The surface this antibody Fv covers is made largely of loops, with flanking strands and bits of helix, and it mixes nonpolar side chains with a few charges. It belongs to a TF-B3 domain-containing protein from Prunus.

Target: MELAHGVKKVITATDVGRLVVTRKILAVLPPVNPGNAISINVFDSLTDRVYVFQLAGRRGRYLKPVLQSRGWKRFVNDKGIAVGDVVWFWEEENPTYQTQYRITVFKPNLFPGHPDLHGV

Starting Fv: VH: QVQLQQSGAELAKPGASVNLSCKASGYNFLKSVIHWVKQRPGQGLEWIGYIIPFFDSTSYNQQFKDKATLTADKSSSTAYMQLSRLTYEDSSVYYCARIPSFDDPDLDRIDVWGTGTTVTVSS VL: DVLMTQIPLSLPVSLGDQASISCRSSQNVINKNGINRLEWYLQKPGQSPKLLIYKASNRYSGVPDRFSGSGSGTDFTLKISRVEAEDLGVYYCFQHAHVPLTFGSGTKLEIK

Folding the sequences together gives this model.
Amino acid sequence: MELAHGVKKVITATDVGRLVVTRKILAVLPPVNPGNAISINVFDSLTDRVYVFQLAGRRGRYLKPVLQSRGWKRFVNDKGIAVGDVVWFWEEENPTYQTQYRITVFKPNLFPGHPDLHGV
Amino acid sequence: QVQLQQSGAELAKPGASVNLSCKASGYNFLKSVIHWVKQRPGQGLEWIGYIIPFFDSTSYNQQFKDKATLTADKSSSTAYMQLSRLTYEDSSVYYCARIPSFDDPDLDRIDVWGTGTTVTVSS
Amino acid sequence: DVLMTQIPLSLPVSLGDQASISCRSSQNVINKNGINRLEWYLQKPGQSPKLLIYKASNRYSGVPDRFSGSGSGTDFTLKISRVEAEDLGVYYCFQHAHVPLTFGSGTKLEIK
């Protein structure tokens, strides 16, 4: 598994409730029109868990899509996600679990002095 | 039966390089962190650095930055340390040791140590 | 670098005695989540180190309850309530809150 092309995001307070999708993350996700939502299946290879996130398009010039729903809240709870944690997201199939996306989290407070993985 | 099996003793000349291996078994190597530690004969422990195989990312003690190179092979569940430009002061036992998971604060501890590899630098 | 000072460097005991080992760090080893990033290891002669205590006070699985860790921030203590022959060896404290990660100089627990 190679992460050189994965995308990362530093978690903000808003993201704990629903992940605001950056342009880099959106580039690897299916398109979604404003006002529409689709479900995506996301695999965590470290725990072998599948999460179902709702990718929701929002209206307005300043609004980005979000990943939300009970699936996002479950992921946040399972990983104990806090503000300042770094989420890594990428496209990679897992045929066994029928997922096309993967997600993981890096917790900077456990690994001081690791500049490559701390957010920018 | 988590195990870290280290390679056998190394005898090397000054100026040479050696590669030490640390093969993990009985757990998920990919999610772990592998530390490397030096112990001179009859002396204490010095931290060299660690690698996180999932990210292929390293952190080094500055004292070892130009001495040690840490790598991992995910397919064989093996971590490696290359020691370069060996001197007599590099003669030591070298341990690998693991943190079980990089993403779980409840497992953030070095809990299993490898068997150690003795490196002897002699002309 | 964080200096980890252990006292005493040598601790002669009789079997059944209580033993106490001090570890002081030159900097606070509590991370942003309030966790003491302080561990204790025992290295018996000819063996690899083995984890005894993590997060300053949590006993690792399989470690007898005669071992206890205490302290916070910069001052830490490992106690052995009744020393047994299998407890002999060198004890190290270890901090992983600051790079470089550092060990104490060791305390040799030995028979009088």

All structures and binding changes here come from a model's assessment of each interface, not from experiment. Numbering is sequential along each chain; binder residues are marked VH or VL, and their contact partners are the target's.

The first variant changes VH: Y to F at position 50, I to R at 52, F to Q at 54 and T to Y at 58. The original Y50 and I52 rest on F111 and H114, F54 covers M1, L3, L46, W90 and T104, and T58 grazes H114. The set is predicted to be strongly deleterious. No reliable pose emerges, perhaps because polar groups replace nonpolar packing.

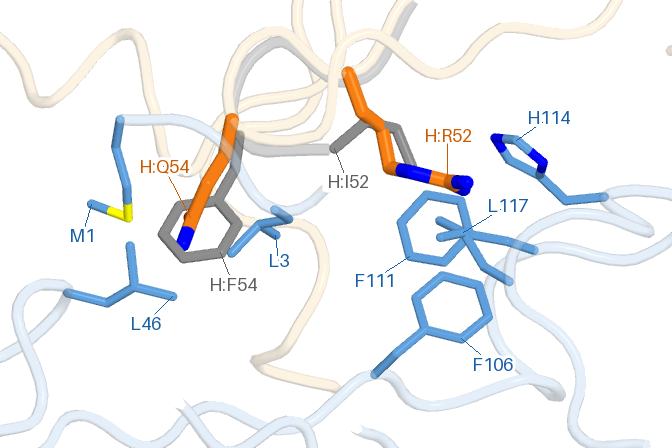
VH I to R at 52 and F to Q at 54, overlaid on the earlier pose near L46, F111 and H114, with old side chains gray, new ones orange and target residues blue. Each close-up shows one of several predicted models, with close polar atoms joined by dashes; only those that persist from model to model count as bonds in the text.

Next comes D to V at VH position 108, where the aspartate lies against L110. The modelled interface improves, making this the current lead. Valine touches both L110 and F111, while VH I52 trades F111 for F106. A nonpolar side chain probably suits these greasy neighbors better than a carboxylate, which is costly to shield from water.

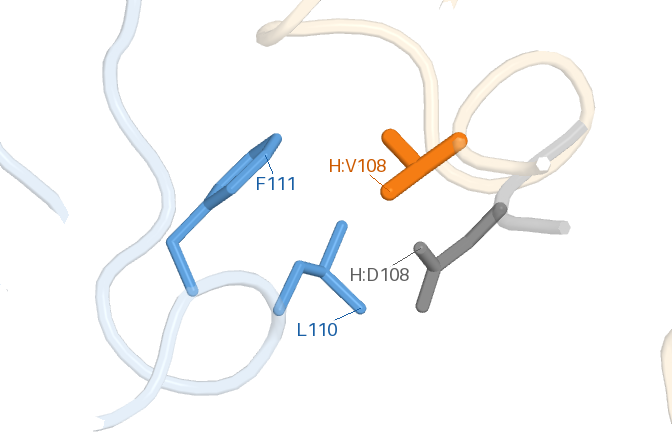
VH D to V at 108, beside L110 and F111.

Another VH variant combines L to I at position 30, K to V at 31, Y to W at 50 and F to Y at 55. L30 has no lasting contact, K31 leans on L46, Y50 on F111 and H114, and F55 on W88, F106 and L117. The calculation strongly disfavors it. With no dependable pose, crowding by tryptophan or a buried tyrosine hydroxyl are only guesses.

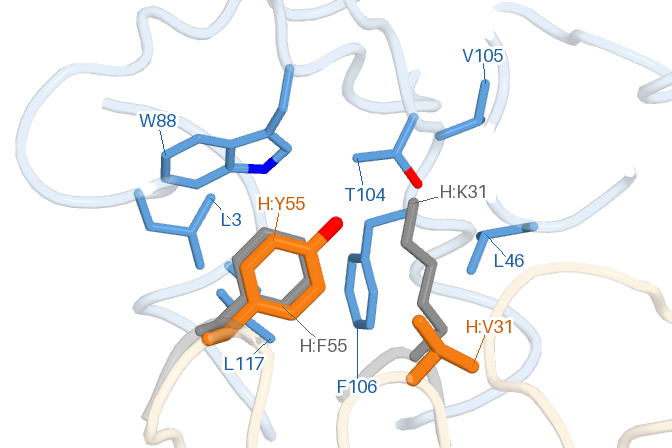
VH F to Y at 55 and K to V at 31, with L46, W88, F106 and L117.

Y to W at VH position 50, over F111 and H114, returns with VH S to T at 57, VH D to H at 103 and VL A to P at 97. S57 hydrogen-bonds to H114 and D116, D103 forms a salt bridge with K79 near the like-charged D44, and A97 skims P112. Predicted binding is severely impaired. The model cannot settle on a placement, so the cause stays open.

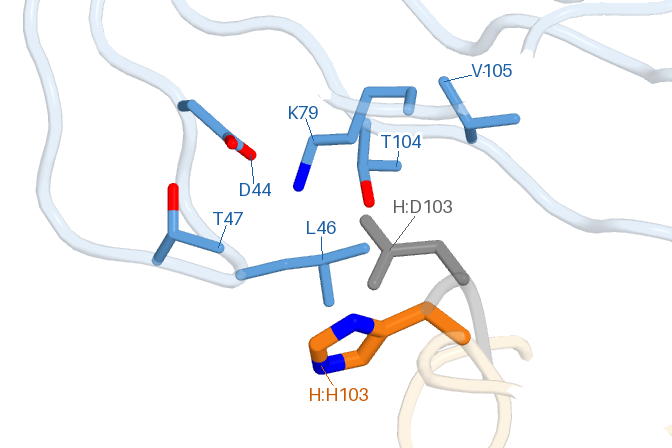
VH D to H at 103, near D44, L46 and K79.

The following variant makes VH F to S at position 54, F to Y at 55 and F to T at 102, plus VL R to P at 37. F54 contacts L3, W90 and T104; F55 meets W88, F106 and L117; F102 touches V105 and F111; R37 lies on L110. The modelled interface deteriorates sharply, leaving no credible pose. Lost aromatic packing could be responsible, as could proline distorting the VL loop.

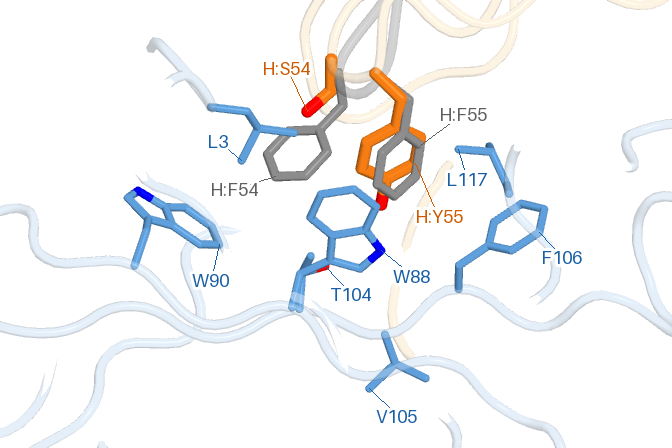
VH F to Y at 55 and F to S at 54, overlaid on the earlier pose near W88, W90 and F106.

In VL, R to M at position 37 is paired with L to Y at 101. The arginine contacts L110, and the leucine just brushes P112. The pair is predicted to be beneficial and joins V108 in the current lead. Methionine keeps the L110 contact without a charge, and tyrosine lightly touches L110, F111 and P112. Either may fit this nonpolar loop better.

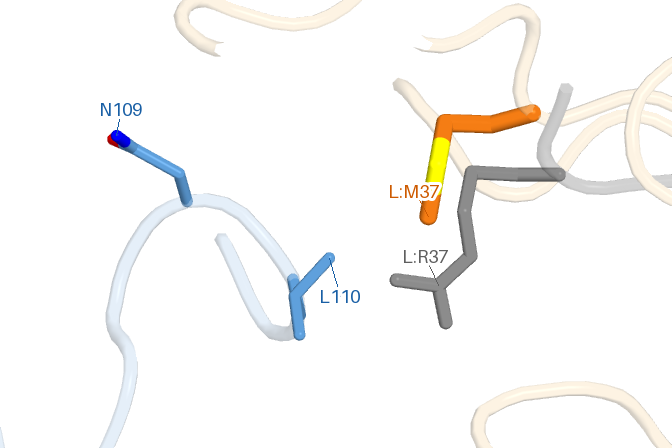
VL R to M at 37, beside N109 and L110.

N to D at VL position 33 alters a residue resting against N109. It is predicted to be neutral and is not kept. Aspartate adds a hydrogen bond to N109, perhaps offset by the cost of desolvating its charge.

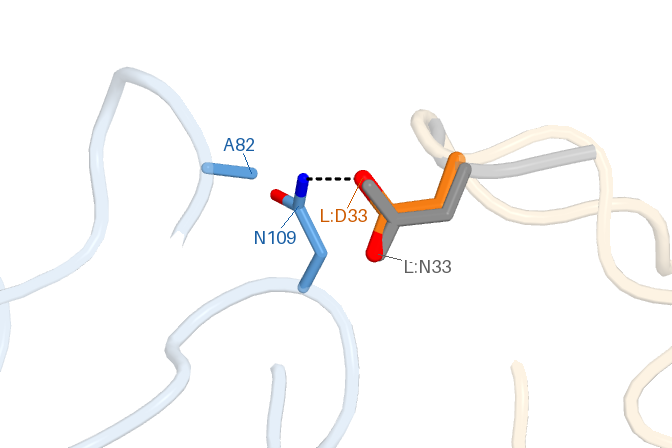
VL N to D at 33, with A82 and N109.

Back in VH, a variant joins N to T at position 28, K to G at 31, D to G at 103 and V to L at 108. N28 grazes S45 and L46, K31 contacts L46, D103 pairs with K79, and V108 sits on L110 and F111. The calculation disfavors the combination. Leucine keeps valine's partners, but T28 loses touch, the glycines hardly reach the target, and VL M37 leaves L110. Losing the salt bridge and packing plausibly contributes.

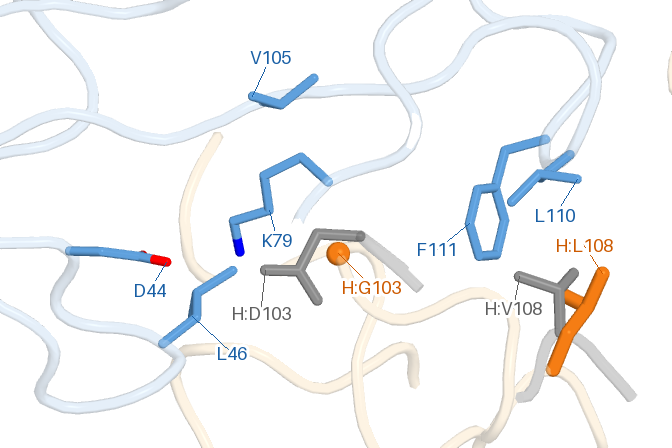
VH D to G at 103 and V to L at 108, with K79, L110 and F111.

H to R at VL position 96 replaces a histidine that only skims P112. Predicted binding is essentially unchanged, so the current lead stands. Arginine brushes L110 and P112, and VH K31 gains a hydrogen bond to the L46 backbone, apparently to little effect.

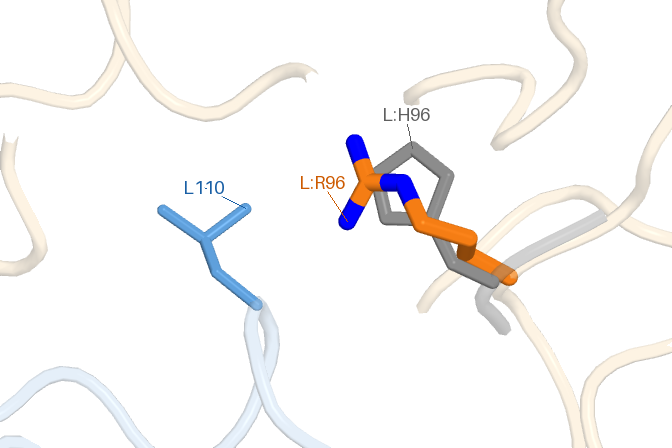
VL H to R at 96, near L110.

V to W at VH position 108 changes the side chain nestled against L110 and F111. This substitution is predicted to be highly deleterious. No trustworthy pose remains, suggesting that the indole ring is too bulky here.

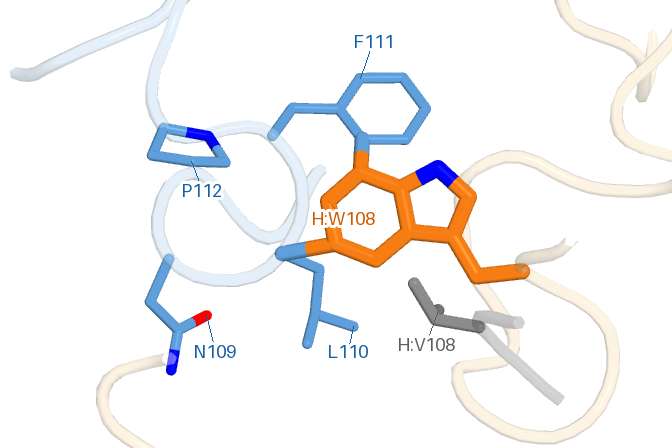
VH V to W at 108, alongside N109, L110, F111 and P112.

A further VH set is F to N at position 54, S to Y at 57, S to R at 59 and V to K at 108. F54 covers L3, L46, W90 and T104, S57 hydrogen-bonds to H114 and D116, S59 bonds to the G113 backbone, and V108 meets L110 and F111. The calculation weighs heavily against it and finds no convincing pose. Polar groups at nonpolar contacts and bulk in place of serines are both suspects.

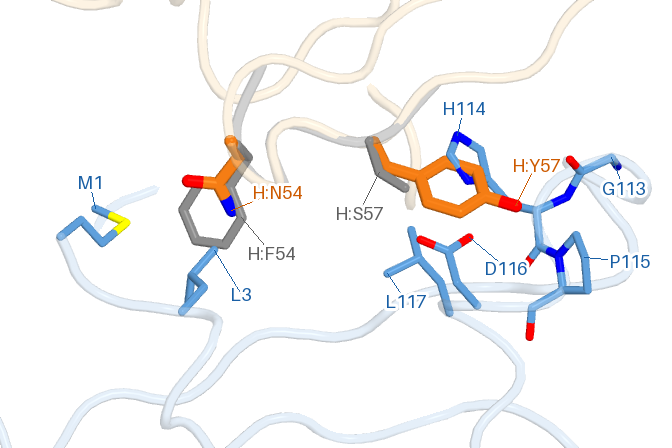
VH S to Y at 57 and F to N at 54, overlaid on the earlier pose near L3, H114 and D116.

Y to R at VH position 50 comes with V to T at VH 108. Both original residues touch F111, with Y50 also on H114 and V108 on L110. The modelled interface deteriorates greatly. The binder shifts and neither new residue holds a contact, possibly because added polarity suits F111 poorly.

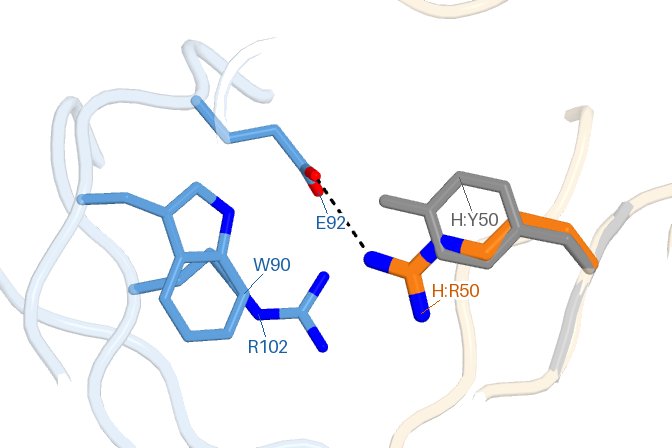
VH Y to R at 50, with the old binder overlaid on the new pose near W90, E92 and R102.

The same VH residues, with those same partners, next change by Y to M at position 50 and V to M at 108. The result is predicted to be neutral and is not adopted. Both methionines preserve the contacts, and VH I52 touches F111 again. Flexible nonpolar chains seem adequate, at least together.

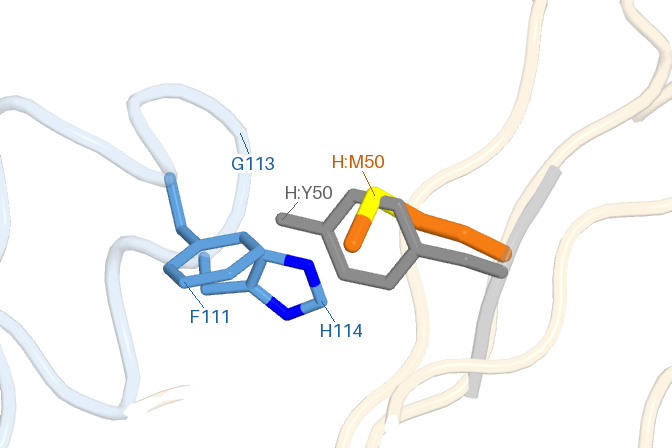
VH Y to M at 50, with F111, G113 and H114.

VH N to Y at position 28, I to V at 52 and V to I at 108 now accompany VL H to R at 96. N28 grazes S45 and L46, I52 contacts H114, V108 meets L110 and F111, and H96 skims P112. The variant is predicted to improve binding and becomes the current lead. Y28 settles on L46, I108 keeps valine's partners, and R96 hydrogen-bonds to the L110 backbone. VH K31 gains a backbone bond to L46, and VH Y50 to F111 and H114, while V52 loosens from H114 and VH S57 loses D116 and L117. Since R96 alone was computed as neutral, the gain probably needs something from VH.

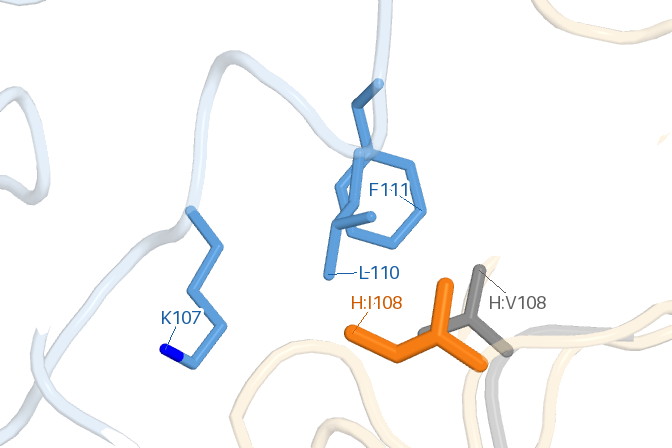
VH V to I at 108, beside K107, L110 and F111.

That variant is the best overall, with a confidently modelled interface far better than the start. It carries VH Y28, V52 and I108, and VL M37, R96 and Y101.

Final Fv: VH: QVQLQQSGAELAKPGASVNLSCKASGYYFLKSVIHWVKQRPGQGLEWIGYIVPFFDSTSYNQQFKDKATLTADKSSSTAYMQLSRLTYEDSSVYYCARIPSFDDPDLIRIDVWGTGTTVTVSS VL: DVLMTQIPLSLPVSLGDQASISCRSSQNVINKNGINMLEWYLQKPGQSPKLLIYKASNRYSGVPDRFSGSGSGTDFTLKISRVEAEDLGVYYCFQRAHVPYTFGSGTKLEIK

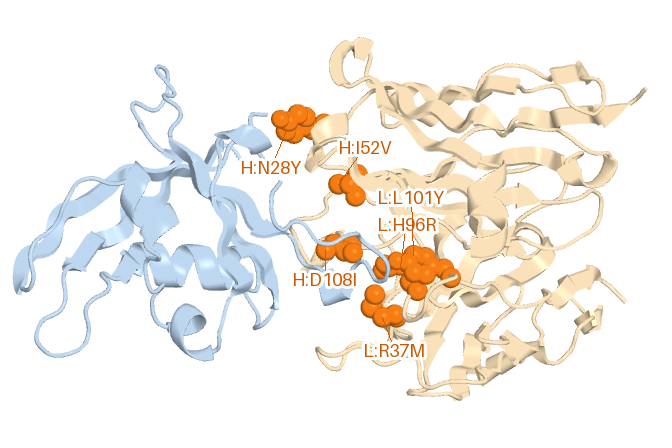
The final complex, target pale blue and binder pale orange, with side chains that differ from the start as orange spheres.

The predictions favor nonpolar cover for the target's L110, F111 and P112, with hydrogen bonds to the surrounding backbone. The clearest preference is at VH 108: a medium-sized hydrophobic residue such as valine or isoleucine, avoiding aspartate and tryptophan. VL M37 and Y101 are favored as a pair along the same loop.

Other preferences rest on combined substitutions and are less certain. They favor tyrosine at VH 50, with methionine apparently tolerated, and phenylalanines at VH 54, 55 and 102 over the patch around L3, L46 and F106. They also support keeping VH K31 against L46, serines at VH 57 and 59, and VH D103 opposite K79. Above all, they discourage making several of the nonpolar contacts polar at once.